# Interface changes in a minibinder against a Roadblock/LAMTOR2 domain protein

The target is a Roadblock/LAMTOR2 domain-containing protein from Flavobacterium. Its site is a mostly helical surface with a basic end, a largely nonpolar middle and an acidic end, bordered by a polar loop.

Target sequence: MLQQIIENTGIESALLFDANSNVIDSYNMDTPKRIAAMSNTIFEMCKGLTEDLKENNLNQIIIKGEALLIIGNKINNDKYLVSITKDITKLGLLLKVVDNLSNELI

Starting minibinder, 72 residues: SYEEAKKMTKEELNAVFKEFVKKAQELGKQGKKYEAYFTALAYLVNYGVDDDLAEEHGKEFSKLLRKIRKNN

This is the structural model for those sequences.
Amino acid sequence: MLQQIIENTGIESALLFDANSNVIDSYNMDTPKRIAAMSNTIFEMCKGLTEDLKENNLNQIIIKGEALLIIGNKINNDKYLVSITKDITKLGLLLKVVDNLSNELI
Amino acid sequence: SYEEAKKMTKEELNAVFKEFVKKAQELGKQGKKYEAYFTALAYLVNYGVDDDLAEEHGKEFSKLLRKIRKNN
Repeated sequence: MLQQIIENTGIESALLFDANSNVIDSYNMDTPKRIAAMSNTIFEMCKGLTEDLKENNLNQIIIKGEALLIIGNKINNDKYLVSITKDITKLGLLLKVVDNLSNELI
Repeated sequence: SYEEAKKMTKEELNAVFKEFVKKAQELGKQGKKYEAYFTALAYLVNYGVDDDLAEEHGKEFSKLLRKIRKNN
């Protein structure tokens, strides 16, 4: 499922998991269950922060390094998508790509 | 570390997991939610060497941290 959707998008690795850290699907990832558990924990941390700042609707997390870009998207209340690429110069394009993917994965 | 944890048995990993859960729960009772979040993440980063156990342990932490977040 993920492989067909992300081909030719510039996404190198992807992970779809649910609100309880169950892996639904993954692409090009050695330890998808570990990454899902870590990603879900990170979402909980970020939800805690945004709620402290009076925002209850965390929809997206962007982690941009010098050689790595990670985008986490809330698909719905039950599903999350994590997308990873090494091409950090294409953030704007990738945001459009992951928005389209998120709509397809509802 | 992650590399050192690869040498551990599943029994040893579960014992470490239980200690991290206890610490996260205690921090949550003290109202230290971010320290509890970090505790859970530190376990998964350093000891999540077995993918099936990491899934099981991640599910337990997801429930615990969600409760701590909503209570604080």

Binder helix 3 lies across the nonpolar middle, which includes target A37, M38, I42 and M45. Helix 4 runs from basic target K33 and R34, past the loop at A19 to N22, to acidic E44 and E51.

All structures and effects on binding described here are computed predictions, not measurements. Each variant is compared with the parent sequence, the best design up to that point.

## 1. Y2->K

The Y2->K variant's predicted affinity for the target decreases. In the parent, binder Y2 on helix 1 rests against target R34, while the variant cannot be placed reliably on the target. An aromatic ring is a good partner for arginine, and lysine probably trades that packing for charge repulsion. The change is dropped.

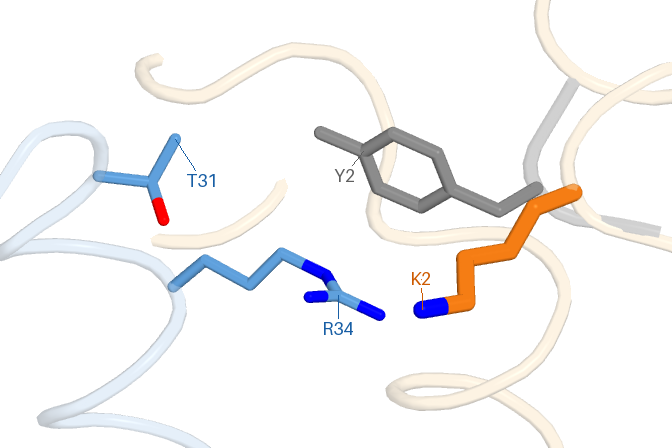
Y2->K near target T31 and R34, with the old side chain in gray, the new one in orange and target residues in blue. The close-ups each come from a single predicted structure, whose polar contacts are dashed; the description keeps to bonds found in a majority of the models.

## 2. L41->I, G48->P and D51->L

The modelled grip of the variant with L41->I, G48->P and D51->L loosens, and no dependable complex emerges. In the parent, binder L41 contacts target M38, T41 and I42, and binder G48, in a loop, grazes target R34. Binder D51 lies against target T31 and K33 and hydrogen bonds to the backbone of K33 and R34. A leucine side chain cannot make those bonds, which is one plausible cause among the three changes. The parent stays.

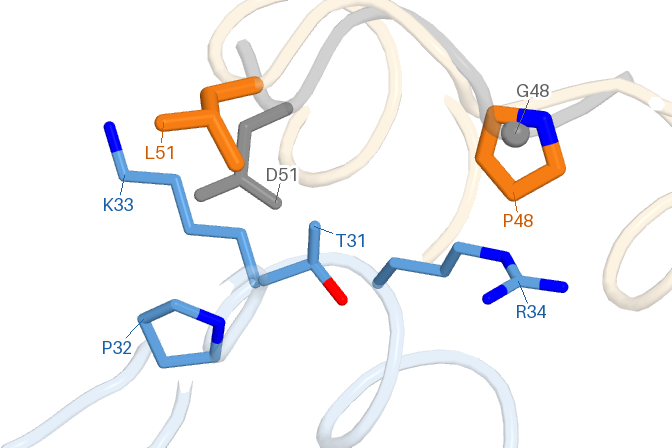
D51->L and G48->P, overlaid on the earlier design's pose, with target T31, P32, K33 and R34.

## 3. Y34->N, S62->F and R69->H

In silico, Y34->N, S62->F and R69->H together should lower affinity. In the parent, binder Y34 covers target G48 and L49 and hydrogen bonds to their backbone and to target D52. Binder S62 bonds to target N40 and the A19 backbone, and binder R69 forms salt bridges with target E44 and E51.

The variant's position is uncertain. Asparagine and histidine may fall short of the acidic end, and phenylalanine may crowd the loop. None is kept.

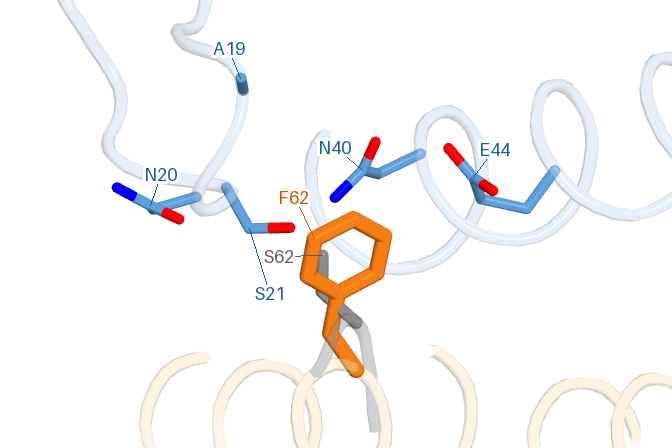
S62->F beside target A19, N20, S21, N40 and E44.

## 4. Y2->F, L41->V and V45->I

One would expect the variant with Y2->F, L41->V and V45->I to bind more weakly than the parent sequence, which is retained. Binder Y2 originally meets target R34, while binder L41 and V45 both touch target M38. Although the changes are conservative, they yield no trustworthy arrangement. The shorter valine at 41 may reach the nonpolar patch poorly, but its effect is not isolated.

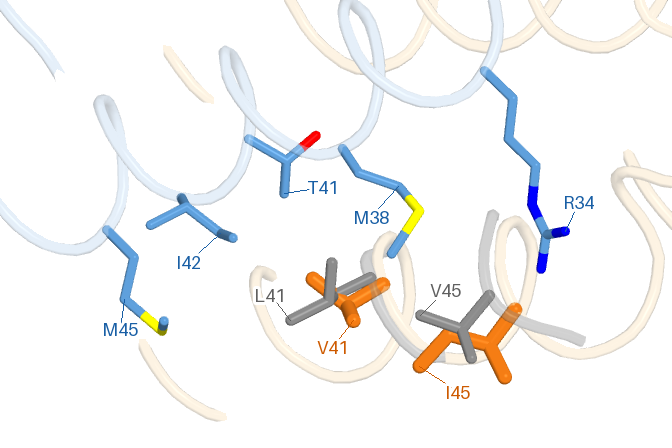
L41->V and V45->I facing target R34, M38, T41, I42 and M45.

## 5. L41->Y, D52->R and R69->K

With L41->Y, D52->R and R69->K, computed affinity decreases and the binding geometry is unresolved. Binder D52 pairs with target K33 in the parent, so arginine would replace an attraction with a like charge. Tyrosine may also be too bulky for the patch around target M38, and lysine may span target E44 and E51 less well than arginine. All three are discarded.

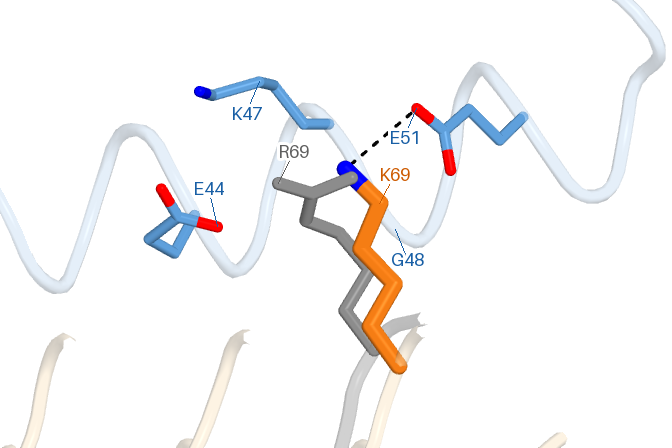
R69->K among target E44, K47, G48 and E51.

## 6. Y34->S and R69->F

The predicted grip of the Y34->S and R69->F variant loosens, so the parent stands. Both original residues engage the acidic end of the site, and without them the binder has no clear placement. Serine lacks the ring that covers target G48 and L49, and phenylalanine cannot form salt bridges with target E44 and E51. As in variant 3, the two positions change together, leaving their separate contributions unknown.

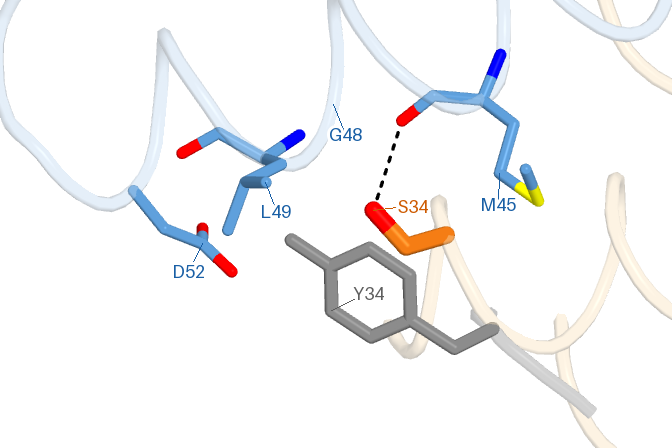
Y34->S next to target M45, G48, L49 and D52.

## 7. D52->E and E55->R

In silico, D52->E with E55->R should lower affinity, and the complex is not modelled reliably. Binder D52 and E55 both form salt bridges with target K33 in the parent. The first change preserves the charge and the second reverses it, making repulsion at 55 the likelier explanation. Neither is carried forward.

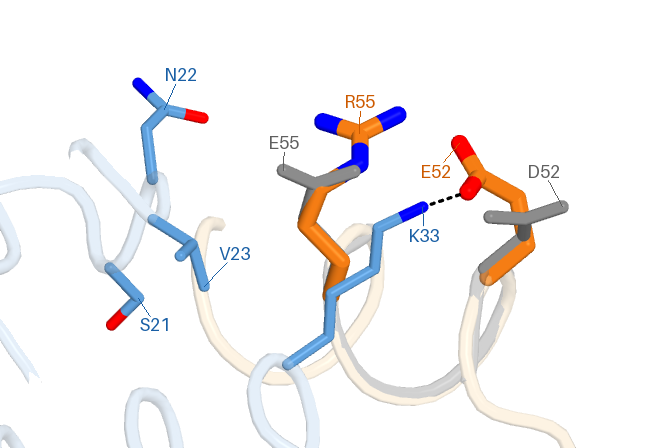
E55->R and D52->E with target S21, N22, V23 and K33.

## 8. L41->M and L44->P

One would expect the L41->M and L44->P variant to bind about as tightly as the parent sequence. Binder M41 keeps the contacts with target M38, T41 and I42. Binder P44 still touches target A37 and M38, and its backbone still bonds to target R34.

Elsewhere, binder S62 gains a hydrogen bond to target S21, while binder Y34 and D51 lose part of their contacts. The nonpolar middle appears to tolerate these replacements, despite proline's tendency to disturb helices. With no net gain, the parent remains.

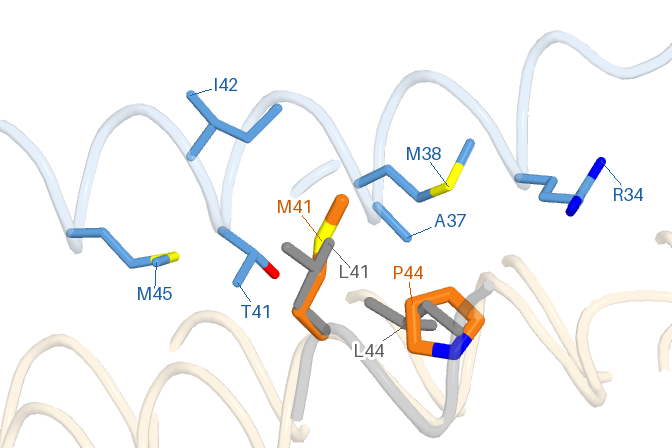
L44->P and L41->M against target R34, A37, M38, T41 and I42.

## 9. V45->A

The V45->A variant's predicted affinity is roughly maintained. Alanine gives up valine's contact with target M38 but keeps the backbone hydrogen bond to target R34, although neighbouring binder L44 loses its own bond to that arginine. The valine side chain therefore seems to contribute little. The change is not adopted.

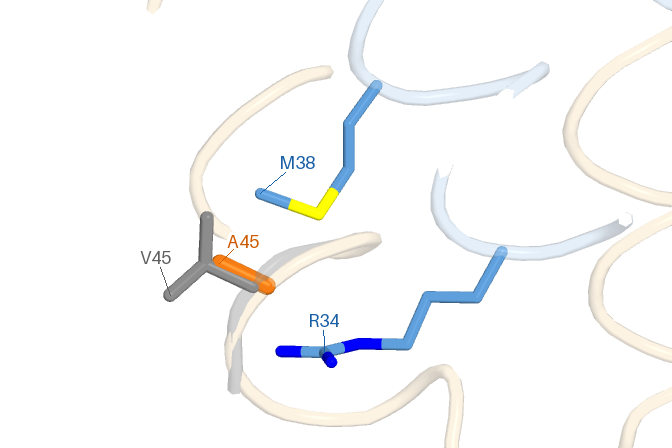
V45->A beside target R34 and M38.

## 10. E55->V

The computed grip of the E55->V variant loosens, and its placement is ambiguous. Binder E55 both lies along target K33 and pairs with its charge. Valine is shorter, uncharged and less suited to a helix. Together with variant 7, this single change suggests that an acidic side chain matters here, and E55 is retained.

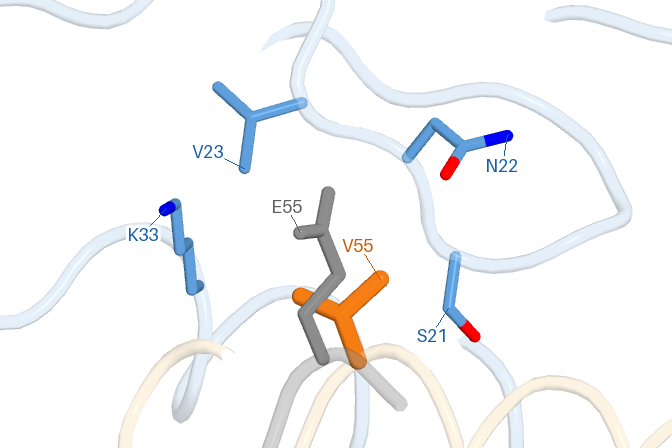
E55->V near target S21, N22, V23 and K33.

## 11. A54->W and R66->V

In silico, A54->W with R66->V should lower affinity. In the parent, the small binder A54 sits against target R34, and binder R66 bonds to the target A19 backbone and pairs with target E44. No convincing complex is found for the variant. Crowding by tryptophan or loss of arginine's polar contacts could each be responsible, and both changes are dropped.

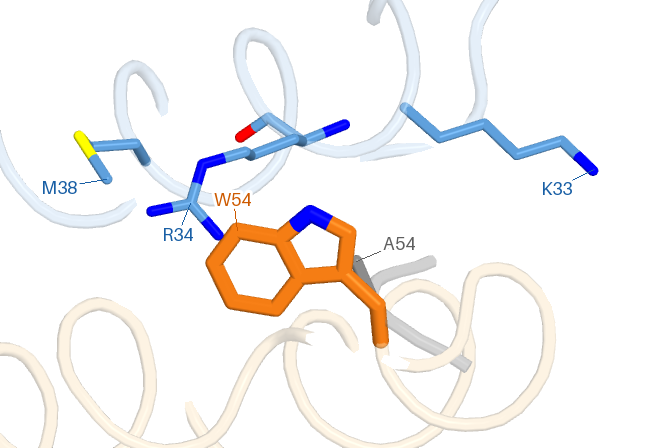
A54->W with target K33, R34 and M38.

## 12. L65->F

One would expect the L65->F variant to bind more tightly than the parent sequence. Binder L65 touches only target T41, whereas phenylalanine also reaches target E44. Binder K33 now meets target G48, and binder Y37 meets target E44.

In exchange, binder S62 and R66 lose their bonds to the target A19 backbone, and binder R69 no longer leans on target K47. The broader packing along the target helix apparently outweighs these losses. This variant becomes the parent.

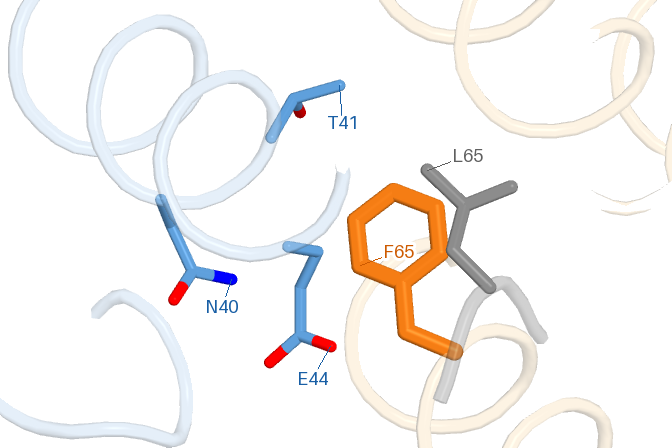
L65->F against target N40, T41 and E44.

## 13. A42->D and V45->G

With A42->D and V45->G, predicted affinity increases. Binder position 42 makes no lasting target contact as either residue, and G45 keeps valine's backbone hydrogen bond to target R34. The new contact lies elsewhere, between binder F38 and target M45. Helix 3 may settle differently on the target, but the contacts do not show which change is responsible. Both enter the parent sequence.

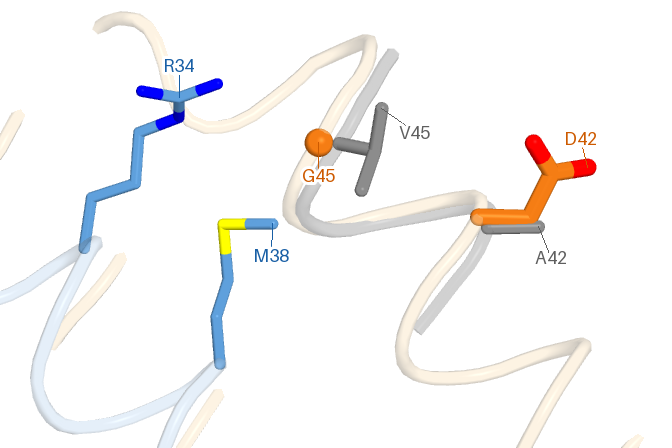
V45->G and A42->D with target R34 and M38.

## 14. Y2->K and L44->F

The modelled grip of the Y2->K and L44->F variant loosens greatly, leaving no well-defined complex. Both parent residues engage target R34, and binder L44 also fits against target A37 and M38. Y2->K is already unfavorable alone in variant 1. Phenylalanine may add crowding at 44, though the parents differ and its share is uncertain. Neither is kept.

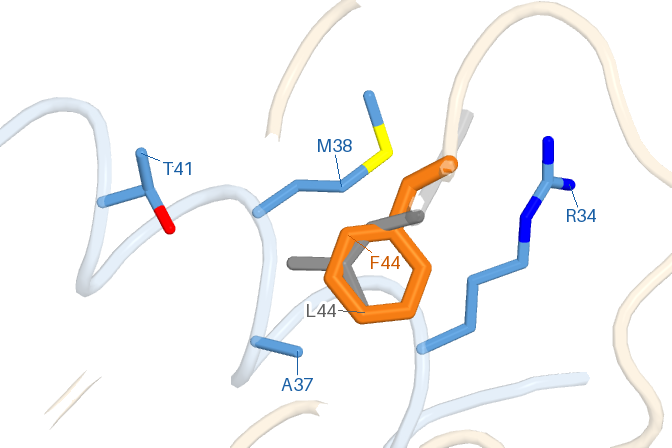
L44->F facing target R34, A37, M38 and T41.

## 15. D51->E

In silico, D51->E should raise affinity. Like aspartate, binder E51 rests against target T31 and K33 and hydrogen bonds to the backbone of K33 and R34. Backbone amides near the start of a helix are good partners for a carboxylate, and the longer side chain may reach them more comfortably. The only added contact is a distant hydrogen bond from binder S62 to target S21, so this explanation is tentative. The change is carried forward.

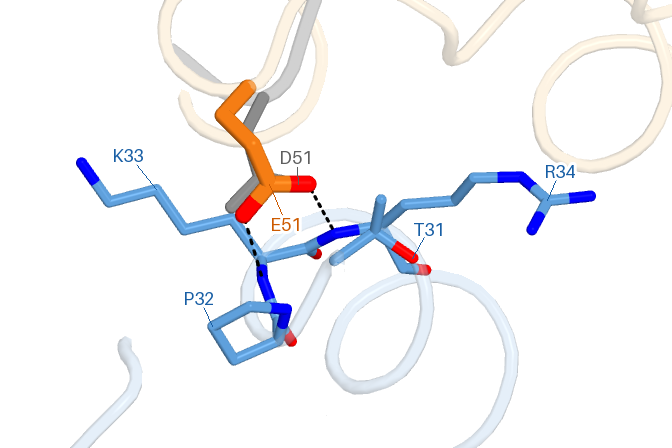
D51->E beside target T31, P32, K33 and R34.

## 16. L44->V, K59->S and F65->Y

One would expect the variant with L44->V, K59->S and F65->Y to bind more weakly than the parent sequence. Binder V44 touches target R34, A37 and M38 but loses the backbone bond to R34. Binder S59 trades lysine's hydrogen bond to target N22 for contact with N20 and a backbone bond to S21. Binder Y65 keeps the ring's packing and adds a hydrogen bond to target T41.

Binder E55 and R66 also gain contacts with the target loop. The lost bonds may be worth more than these additions, but no single cause is established. The parent stays.

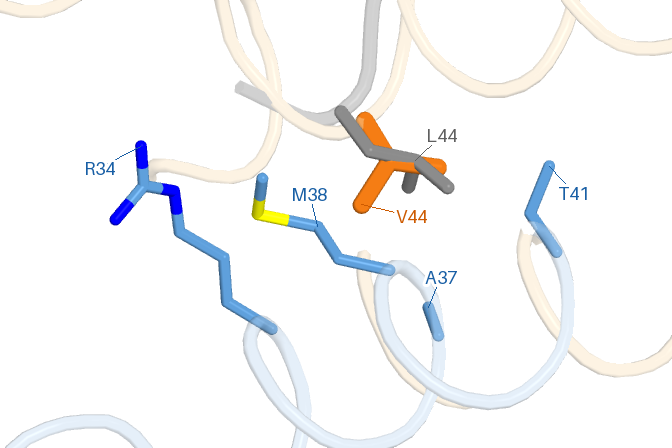
L44->V against target R34, A37, M38 and T41.

## 17. S1->N, S62->A and N72->Q

With S1->N, S62->A and N72->Q, computed affinity increases. Neither terminal residue has a persistent target contact before or after. Binder A62 stays against target N20 but gives up serine's hydrogen bonds to target S21 and N40, so the contacts do not explain the gain. Alanine may stabilize helix 4, although the terminal changes could also contribute. All three are kept.

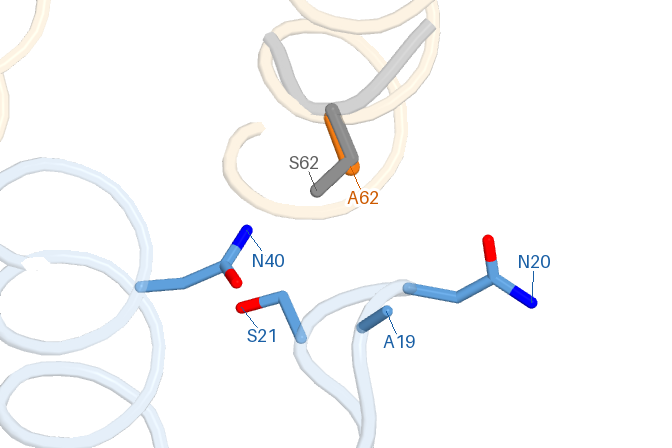
S62->A near target A19, N20, S21 and N40.

## Final design

Variant 17 is the best design overall, with a confidently modelled interface and far better predicted binding than the start. It carries S1->N, A42->D, V45->G, D51->E, S62->A, L65->F and N72->Q.

Final sequence: NYEEAKKMTKEELNAVFKEFVKKAQELGKQGKKYEAYFTALDYLGNYGVDEDLAEEHGKEFAKLFRKIRKNQ

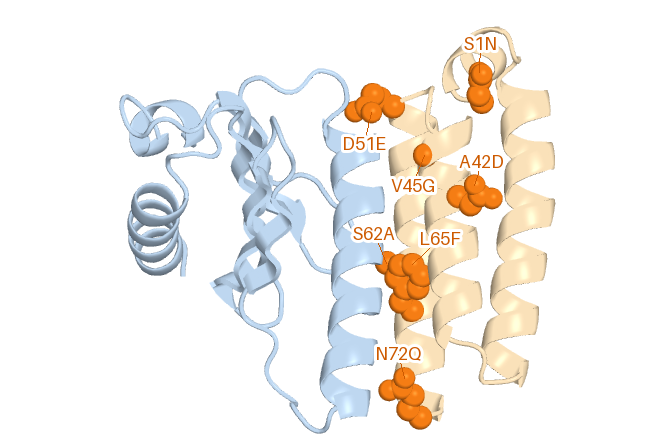
The whole final complex, with the target in pale blue, the binder in pale orange and side chains that differ from the start as orange spheres.

## What the predictions favor

At the basic end, the predictions favor acidic binder residues: glutamate at 51 for the backbone of target K33 and R34, and D52 and E55 for the charge of target K33. Target R34 is surrounded by binder Y2, the small A54 and the backbone of positions 44 and 45.

Across the middle, they favor nonpolar packing from binder Y37, F38, L41 and L44, with phenylalanine preferred to leucine at 65. Binder positions 45 and 62 can be small. At the acidic end, the favored designs keep the ring and hydroxyl of binder Y34 and the positive charges of binder K33 and R69.

The clearest changes to avoid are lysine at binder position 2 and valine at 55. Combined changes also caution against arginine at 52 or 55, leucine at 51, large aromatics at 41, 44, 54 or 62, and replacing Y34 and R69 together. Extra contacts alone do not ensure better predicted binding, which tends to follow matched charges at both ends and well-fitted packing between them.